# Side-chain chemistry at the interface of a minibinder and a cyanobacterial BON domain protein

The site on this BON domain-containing protein from Cyanobacteriota poses a problem of mixed chemistry. Its strands present a tryptophan, small nonpolar side chains and backbone groups able to form hydrogen bonds, while charged residues lie among them and in the adjoining helices and loops. A binder has to cover the nonpolar surface without leaving polar groups cut off from both water and a partner. All structures and binding effects described here are computed predictions, not measurements.

Target sequence: MGWLKRLFGLEKPQNQQATVQAPDQPQQSYTVPAAPQTPDIPPERLGLSGEYDQSGLAKRVALAFDEDAEVADLDRVWVAQTGGTVVLKGDVPSQDKLNKLVSIAKGTYGATGVETDQVNVG

Starting minibinder, 65 residues: SEEEEFRELLREMRRMAAAITIPEMAEYAKALIELIETTTDPERREDYINQFRDMMREYRRRLRQ

A model of the two together, with the target as the first chain:
């Protein structure tokens, strides 16, 4: 069971490259009224399918963790977000694993920081 | 008072988390509640509350499947 399903109840997309790209011409199959839709979603609120999602950064980080063999099986640590800051909380088995989580989180579009003060190593 | 309203919100969220029947999501709900309880910054707290609400929405969706 991966991070997306464990934290958000979502199935991992089978074609995730297609799901992380924003729609080019905007709102095709999109049924929400488009009047305020600049395509200018704040980076940290960009969802897995290019839609506005208040937890978009956290979900994209969770997907990135699922794609990394070193951290995909960690199940005692959780991801949240505050603005563009990724917040990790829980237990990891080693500093190397924590460093990997931080590296992935920092590399995720919209991340401006990573907090680890509530993570226990060992 | 706002403090009383916040404590009532925490109690409600704890009740909701205790009723979660998917163990992995129950653990995440508890982690989010701890973040909400321990932060004093209103903007951080609002983000965590919204994440809790979003998680509960997905939980309810999974229950229907």
């Amino acid at each position: 069971m991966g991070w997306l399903k464990r934290l958000f109840g979502l199935e991992k997309p089978q074609n995730q490259q297609a799901t992380v790209q924003a729609p080019d011409q905007p709102q095709q199959s999109y049924t929400v009224p488009a009047a305020p839709q600049t395509p200018d979603i704040p980076p940290e609120r960009l969802g897995l399918s290019g839609e506005y999602d208040q937890s978009g950064l956290a979900k994209r980080v969770a997907l990135a963790f699922d794609e990394d063999a070193e951290v995909a099986d960690l199940d005692r640590v959780w991801v949240a977000q505050t603005g563009g800051t990724v917040v990790l909380k829980g237990d990891v088995p080693s500093q190397d694993k924590l460093n990997k989580l931080v590296s992935i989180a920092k590399g995720t579009y919209g991340a401006t920081g990573v907090e680890t003060d509530q993570v226990n190593v060992g | 008072s706002e403090e009383e309203e916040f404590r009532e919100l925490l109690r409600e969220m704890r009740r909701m988390a205790a009723a979660i029947t998917i163990p992995e999501m129950a653990e995440y709900a508890k982690a989010l509640i701890e973040l909400i309880e321990t932060t004093t910054d209103p903007e951080r707290r609002e983000d965590y509350i919204n994440q809790f609400r979003d998680m509960m929405r997905e939980y309810r969706r999974r229950l229907r499947q």

The binder meets the target through its second and third helices. Each variant is made from, and compared with, the best design so far, called the parent. Mutations are always in the binder, and target residues are identified as such.

## Helix 3 against the target's strands and loops

D47W replaces a helix 3 aspartate that forms a salt bridge with target R45, rests against target T82 and hydrogen-bonds to the backbone of target G83. This variant is predicted to be a much weaker binder than the parent. The complex cannot be placed reliably, so its new contacts are unknown. Tryptophan removes the charge and adds considerable bulk, and either could be responsible.

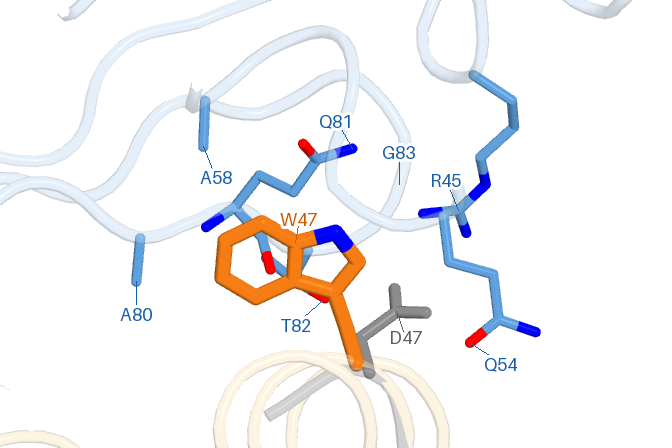
D47W laid onto the parent's pose near target R45, T82 and G83, with the old side chain gray, the new one orange and target residues blue. Only one of the repeated predictions is pictured each time, with dashes for its possible hydrogen bonds; a bond that most other predictions lack is treated as absent in the text.

N50H alters an asparagine one turn further along, which touches and hydrogen-bonds to target Q54. Introducing it gives no appreciable shift in predicted binding. Histidine keeps the contact without the hydrogen bond, while binder D47 gains a bond to target Q54, which may compensate.

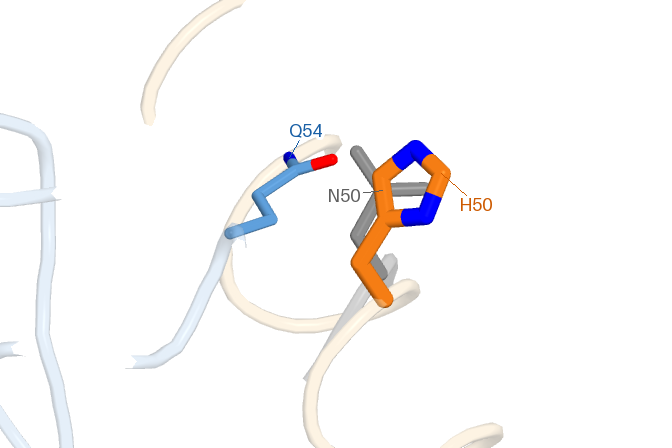
N50H beside target Q54.

D54E lengthens an acidic side chain that lies near the like charge of target D53. In predicted affinity, it is probably indistinguishable from the parent. Glutamate forms a hydrogen bond to target S55 and a salt bridge with target K59, but remains close to target D53. The cost of ordering a longer side chain may offset the new interactions.

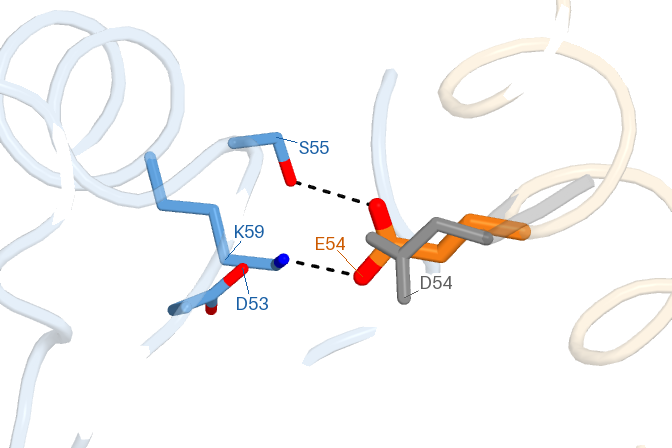
D54E with target D53, S55 and K59.

Y48F removes the hydroxyl from a tyrosine lying against target A80 and T82. When it is modeled, the stability of the complex is essentially unaffected. Phenylalanine retains both contacts and also reaches target V87, suggesting that the ring matters more here than the hydroxyl.

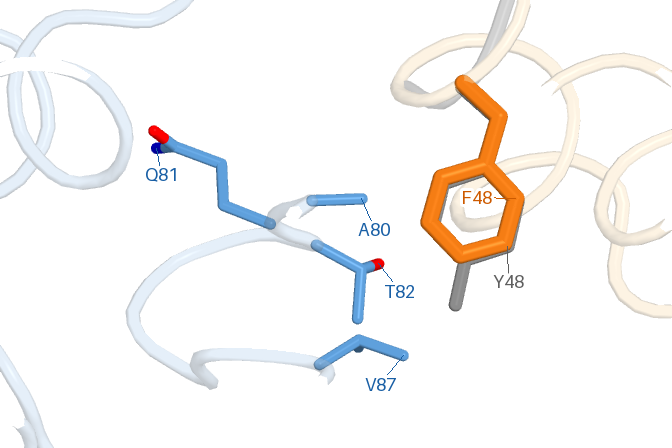
Y48F with target A80, T82 and V87.

D47Y returns to the aspartate that engages target R45, T82 and the G83 backbone. The variant is computed to bind far more weakly than the parent. As with tryptophan, no dependable arrangement of the complex emerges. Both results suggest that a large aromatic group cannot stand in for this short carboxylate, although they do not separate size from charge. The starting design remains the parent.

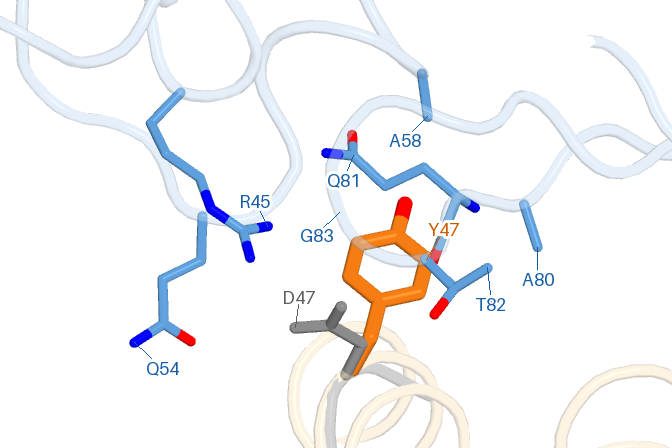
D47Y laid onto the parent's pose near target R45, T82 and G83.

## Around the target's N-terminal segment

E24L changes a helix 2 glutamate in contact with target M1 and R6. Introducing it brings a decline in predicted binding. Leucine touches only target R6, and elsewhere binder Y28 loses target F8 while binder A31 loses target W78. A nonpolar group may be a poor neighbor for the arginine and may disturb the seating of the helix.

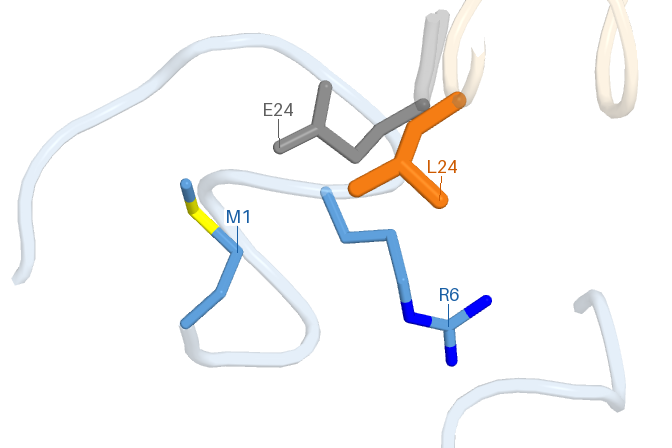
E24L with target M1 and R6.

E58H replaces a helix 3 glutamate that only grazes target F8 and L10. The prediction marks this variant as probably tighter than the parent. Histidine lies against target L10 and K59 and hydrogen-bonds to the lysine, while binder M25 gains contact with target F8. The imidazole ring plausibly suits this boundary because it offers both a flat packing surface and polar nitrogens. E58H is carried forward in the new parent.

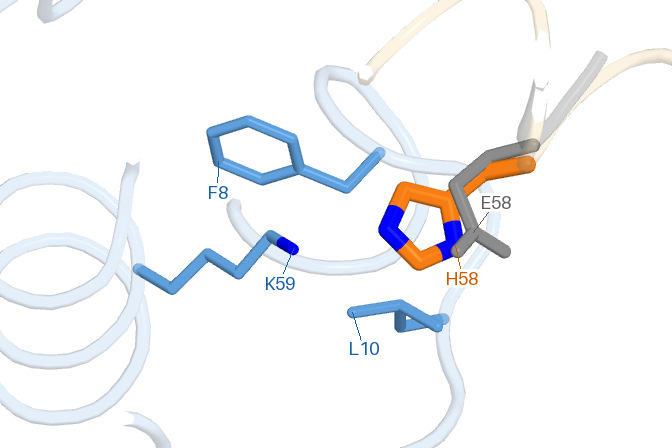
E58H among target F8, L10 and K59.

H58V exchanges that histidine, with its contacts to target L10 and K59, for a short, branched side chain. When it is modeled, the complex is strongly destabilized. Valine touches target F8 and G9 instead, and binder M25 loses its contacts with those same residues. Binder D54 is no longer close to the like charge of target D53, but this apparently cannot make up for the lost packing and hydrogen bond.

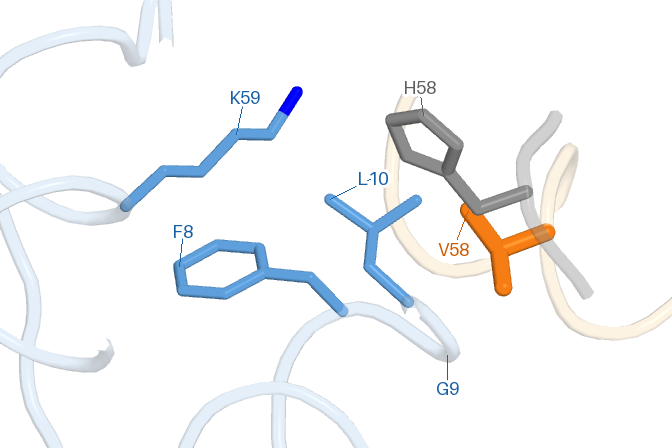
H58V with target F8, G9, L10 and K59.

E24M puts a flexible, nonpolar chain in place of the glutamate touching target M1 and R6. This variant is a weaker predicted binder than the parent. Methionine keeps both contacts, although binder D54 loses a hydrogen bond to target S55 that the current parent makes. Contact alone seems insufficient at position 24, where the surroundings may prefer a polar group.

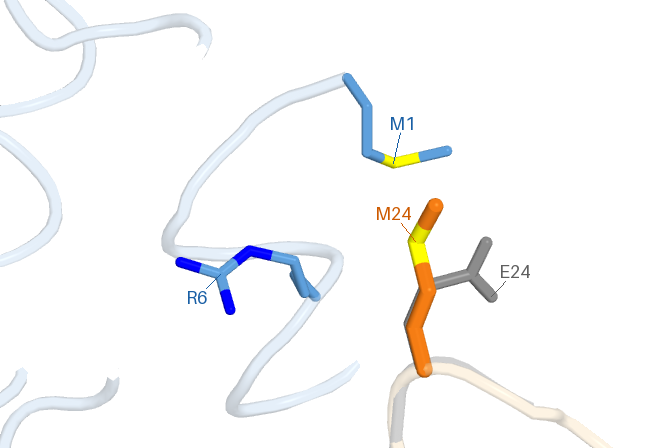
E24M beside target M1 and R6.

## Across the binding faces of helices 2 and 3

E34Q neutralizes a helix 2 glutamate that lies against target K89 and forms a salt bridge with it. Introducing the amide lowers predicted binding. Glutamine still touches the lysine and hydrogen-bonds to it, but a neutral bond probably does not replace the charge pair. Binder D54 also loses its bond to target S55, and binder H58 its packing against target K59.

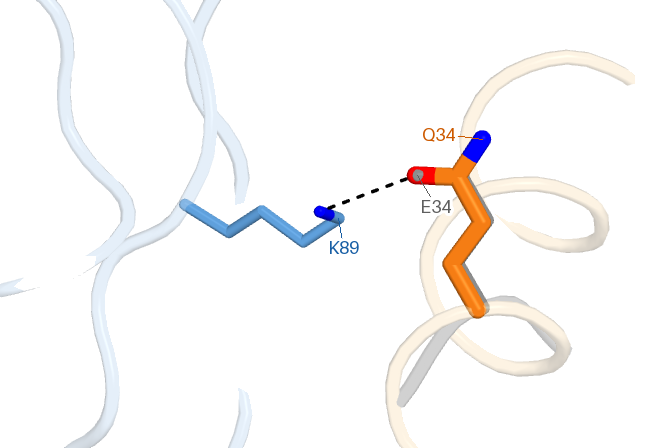
E34Q beside target K89.

L35V shortens the neighboring leucine, which also rests on target K89. The computed complex is probably much looser than the parent's. Valine still touches the lysine, so the local contacts do not explain the size of the effect. Binder D54 again loses its bond to target S55 and binder H58 its packing on target K59. Valine's shorter reach and lower helix propensity may alter how the binder sits.

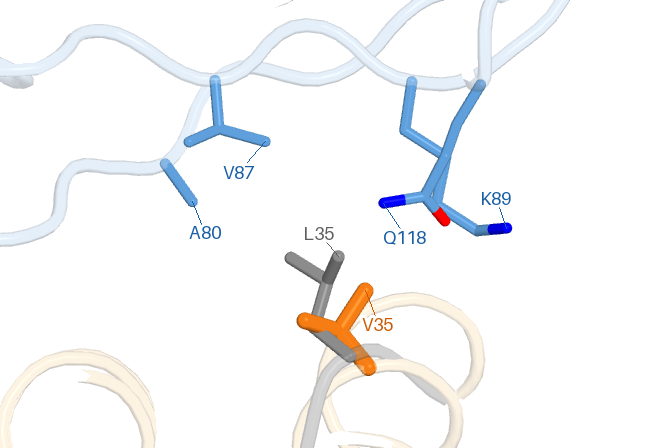
L35V with target A80, V87, K89 and Q118.

E24L is now made in the parent carrying H58, where the glutamate still touches target M1 and R6. When it is modeled in this background, the complex is greatly destabilized. Leucine again retains only target R6. Binder M25 loses target F8, and the hydrogen bonds from binder D54 and H58 to target S55 and K59 disappear. The penalty may be larger here because contacts that arrived with H58 are undone.

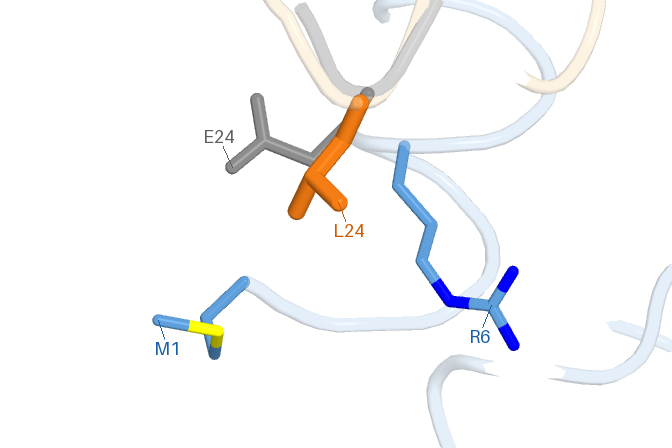
E24L near target M1 and R6.

N50L replaces the helix 3 asparagine, which in this parent touches target Q54 without a hydrogen bond. The variant is predicted to bind about as well as the parent and is not retained. Leucine makes the same contact. Together with N50H, this suggests that position 50 makes few demands on side-chain chemistry.

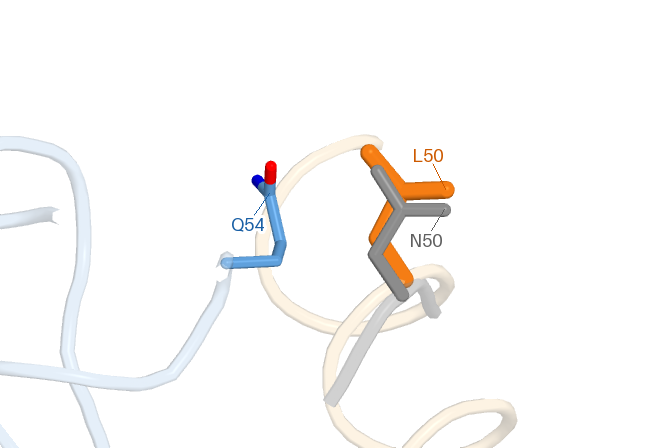
N50L beside target Q54.

Q51R alters a helix 3 glutamine that sits against target A80 and Q81 and hydrogen-bonds to the backbone of the latter. Introducing arginine produces a steep decline in predicted binding. The binder's placement becomes too uncertain to assign contacts. A longer, charged side chain probably cannot reproduce the amide's close fit to the strand, and nearby target R45 may repel it.

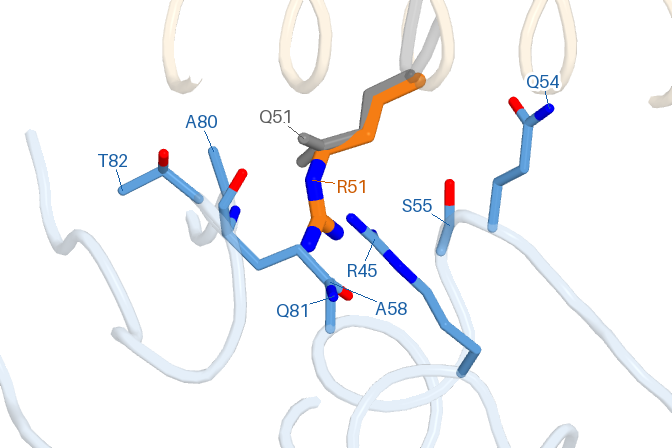
Q51R laid onto the parent's pose near target R45, A80 and Q81.

A31S adds a hydroxyl to the helix 2 alanine that contacts target W78 and K89. By prediction, this variant is probably far looser than the parent. Serine keeps only the tryptophan contact, and binder E34 also stops packing against target K89. The position appears to suit a small nonpolar group, since a hydroxyl there could shed water without finding a partner.

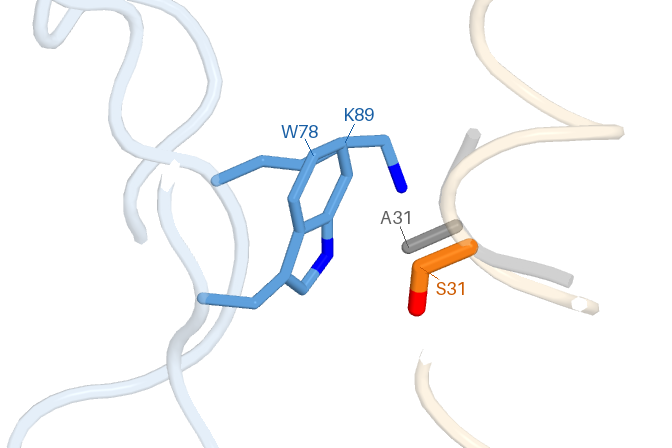
A31S with target W78 and K89.

E27Y places an aromatic ring one turn earlier, where glutamate lies against target W78. When it is modeled, the complex is severely destabilized. Tyrosine touches the same tryptophan and gains no other partner. Binder M25, D54 and H58 lose interactions with target F8, S55 and K59, respectively. The ring may shift the binder, although its own contacts leave the cause unclear.

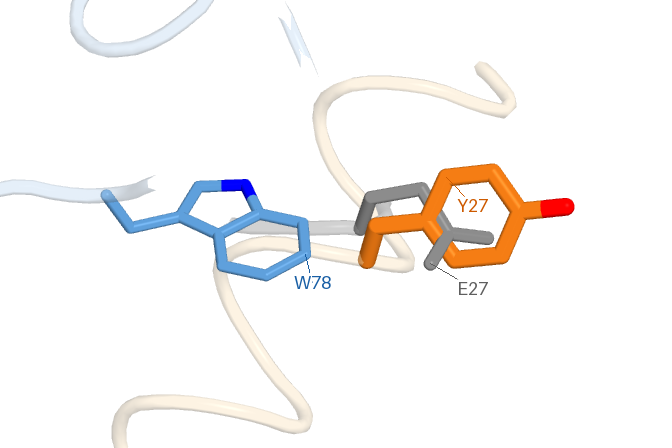
E27Y beside target W78.

L32F enlarges a helix 2 leucine that makes only marginal contact with target A80. The variant is expected to be a much weaker binder than the parent. Phenylalanine does pack against that alanine, but binder M25 loses target F8 and G9, and binder E27 loses target W78. The ring may act as a wedge, making a local contact at the expense of others along the helix.

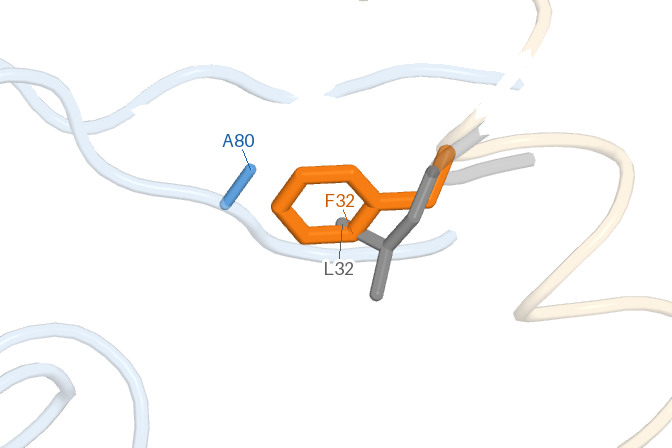
L32F beside target A80.

## Helix 2 beside target M1 and R6

E24I substitutes a beta-branched, nonpolar residue for the glutamate contacting target M1 and R6. Introducing it causes a large fall in predicted binding. Isoleucine keeps only target R6. As with leucine in this parent, binder M25 loses target F8, and binder D54 and H58 lose their hydrogen bonds to target S55 and K59. Nonpolar bulk here again seems to unsettle the wider interface.

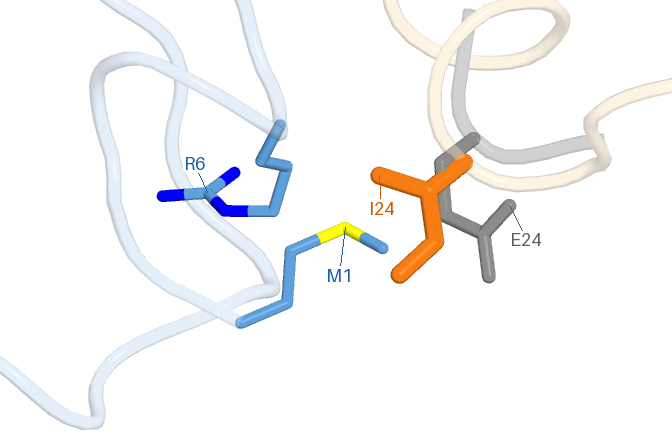
E24I with target M1 and R6.

E24S replaces the same glutamate, still against target M1 and R6, with a small polar residue. The prediction marks it as probably much tighter than the parent. Serine gives up target M1 but touches target R6 and hydrogen-bonds to its backbone. Binder R62 gains a salt bridge with target E11, while binder Y48 and Q51 lose contact with target A80. The short side chain probably allows a close polar fit that leucine, methionine and isoleucine cannot offer. It also appears that neither the negative charge nor contact with target M1 is required. E24S is retained.

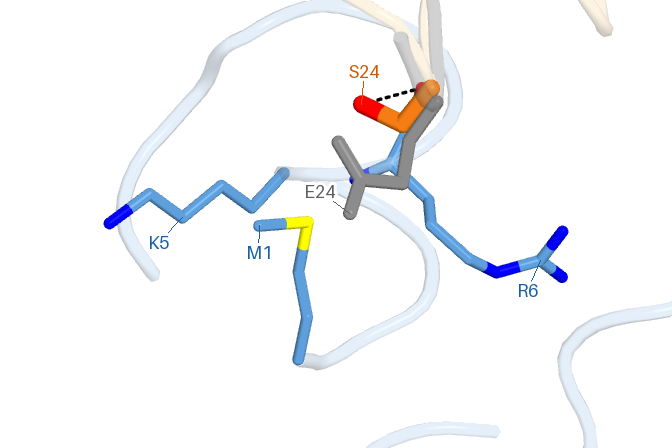
E24S with target M1, K5 and R6.

## The interface as a whole

The best design overall is E24S+E58H, which is predicted to bind far better than the starting design and has a confidently modeled interface.

Final sequence: SEEEEFRELLREMRRMAAAITIPSMAEYAKALIELIETTTDPERREDYINQFRDMMRHYRRRLRQ

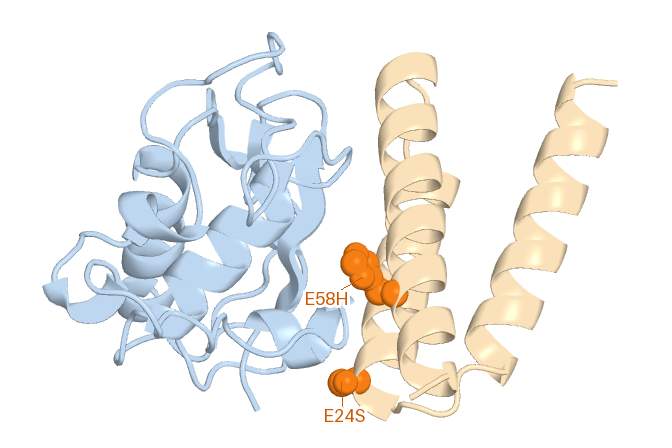
The whole final complex, with the target pale blue, the binder pale orange and the side chains changed by E24S+E58H as orange spheres.

On helix 2, the predictions favor a small hydrogen-bonding residue at position 24 for the backbone of target R6, alanine at 31 against target W78 and K89, and an acid at 34 and leucine at 35 for that same lysine. Binder Y28 covers target L7, F8 and W78 and bonds to the backbone of target V79, while binder M25 contacts target F8 and G9. Neither is mutated here, so their importance is inferred from contacts alone.

On helix 3, they favor aspartate at 47 for target R45 and the G83 backbone, glutamine at 51 for the backbone of target Q81, and histidine at 58, which packs against target F8 and L10 while bonding to target K59. Binder R44 and R62, also unvaried, pair with target E115 and E11. There is latitude for either tyrosine or phenylalanine at 48, for histidine or leucine at 50, and for either acid at 54.

The predictions disfavor nonpolar bulk at 24, the aromatic replacements tried at 27, 32 and 47, serine at 31, a neutral amide at 34, arginine at 51, and valine at 35 or 58. Overall, they favor compact polar groups that meet the target's backbone and charges, with nonpolar side chains sized to let both helices stay seated.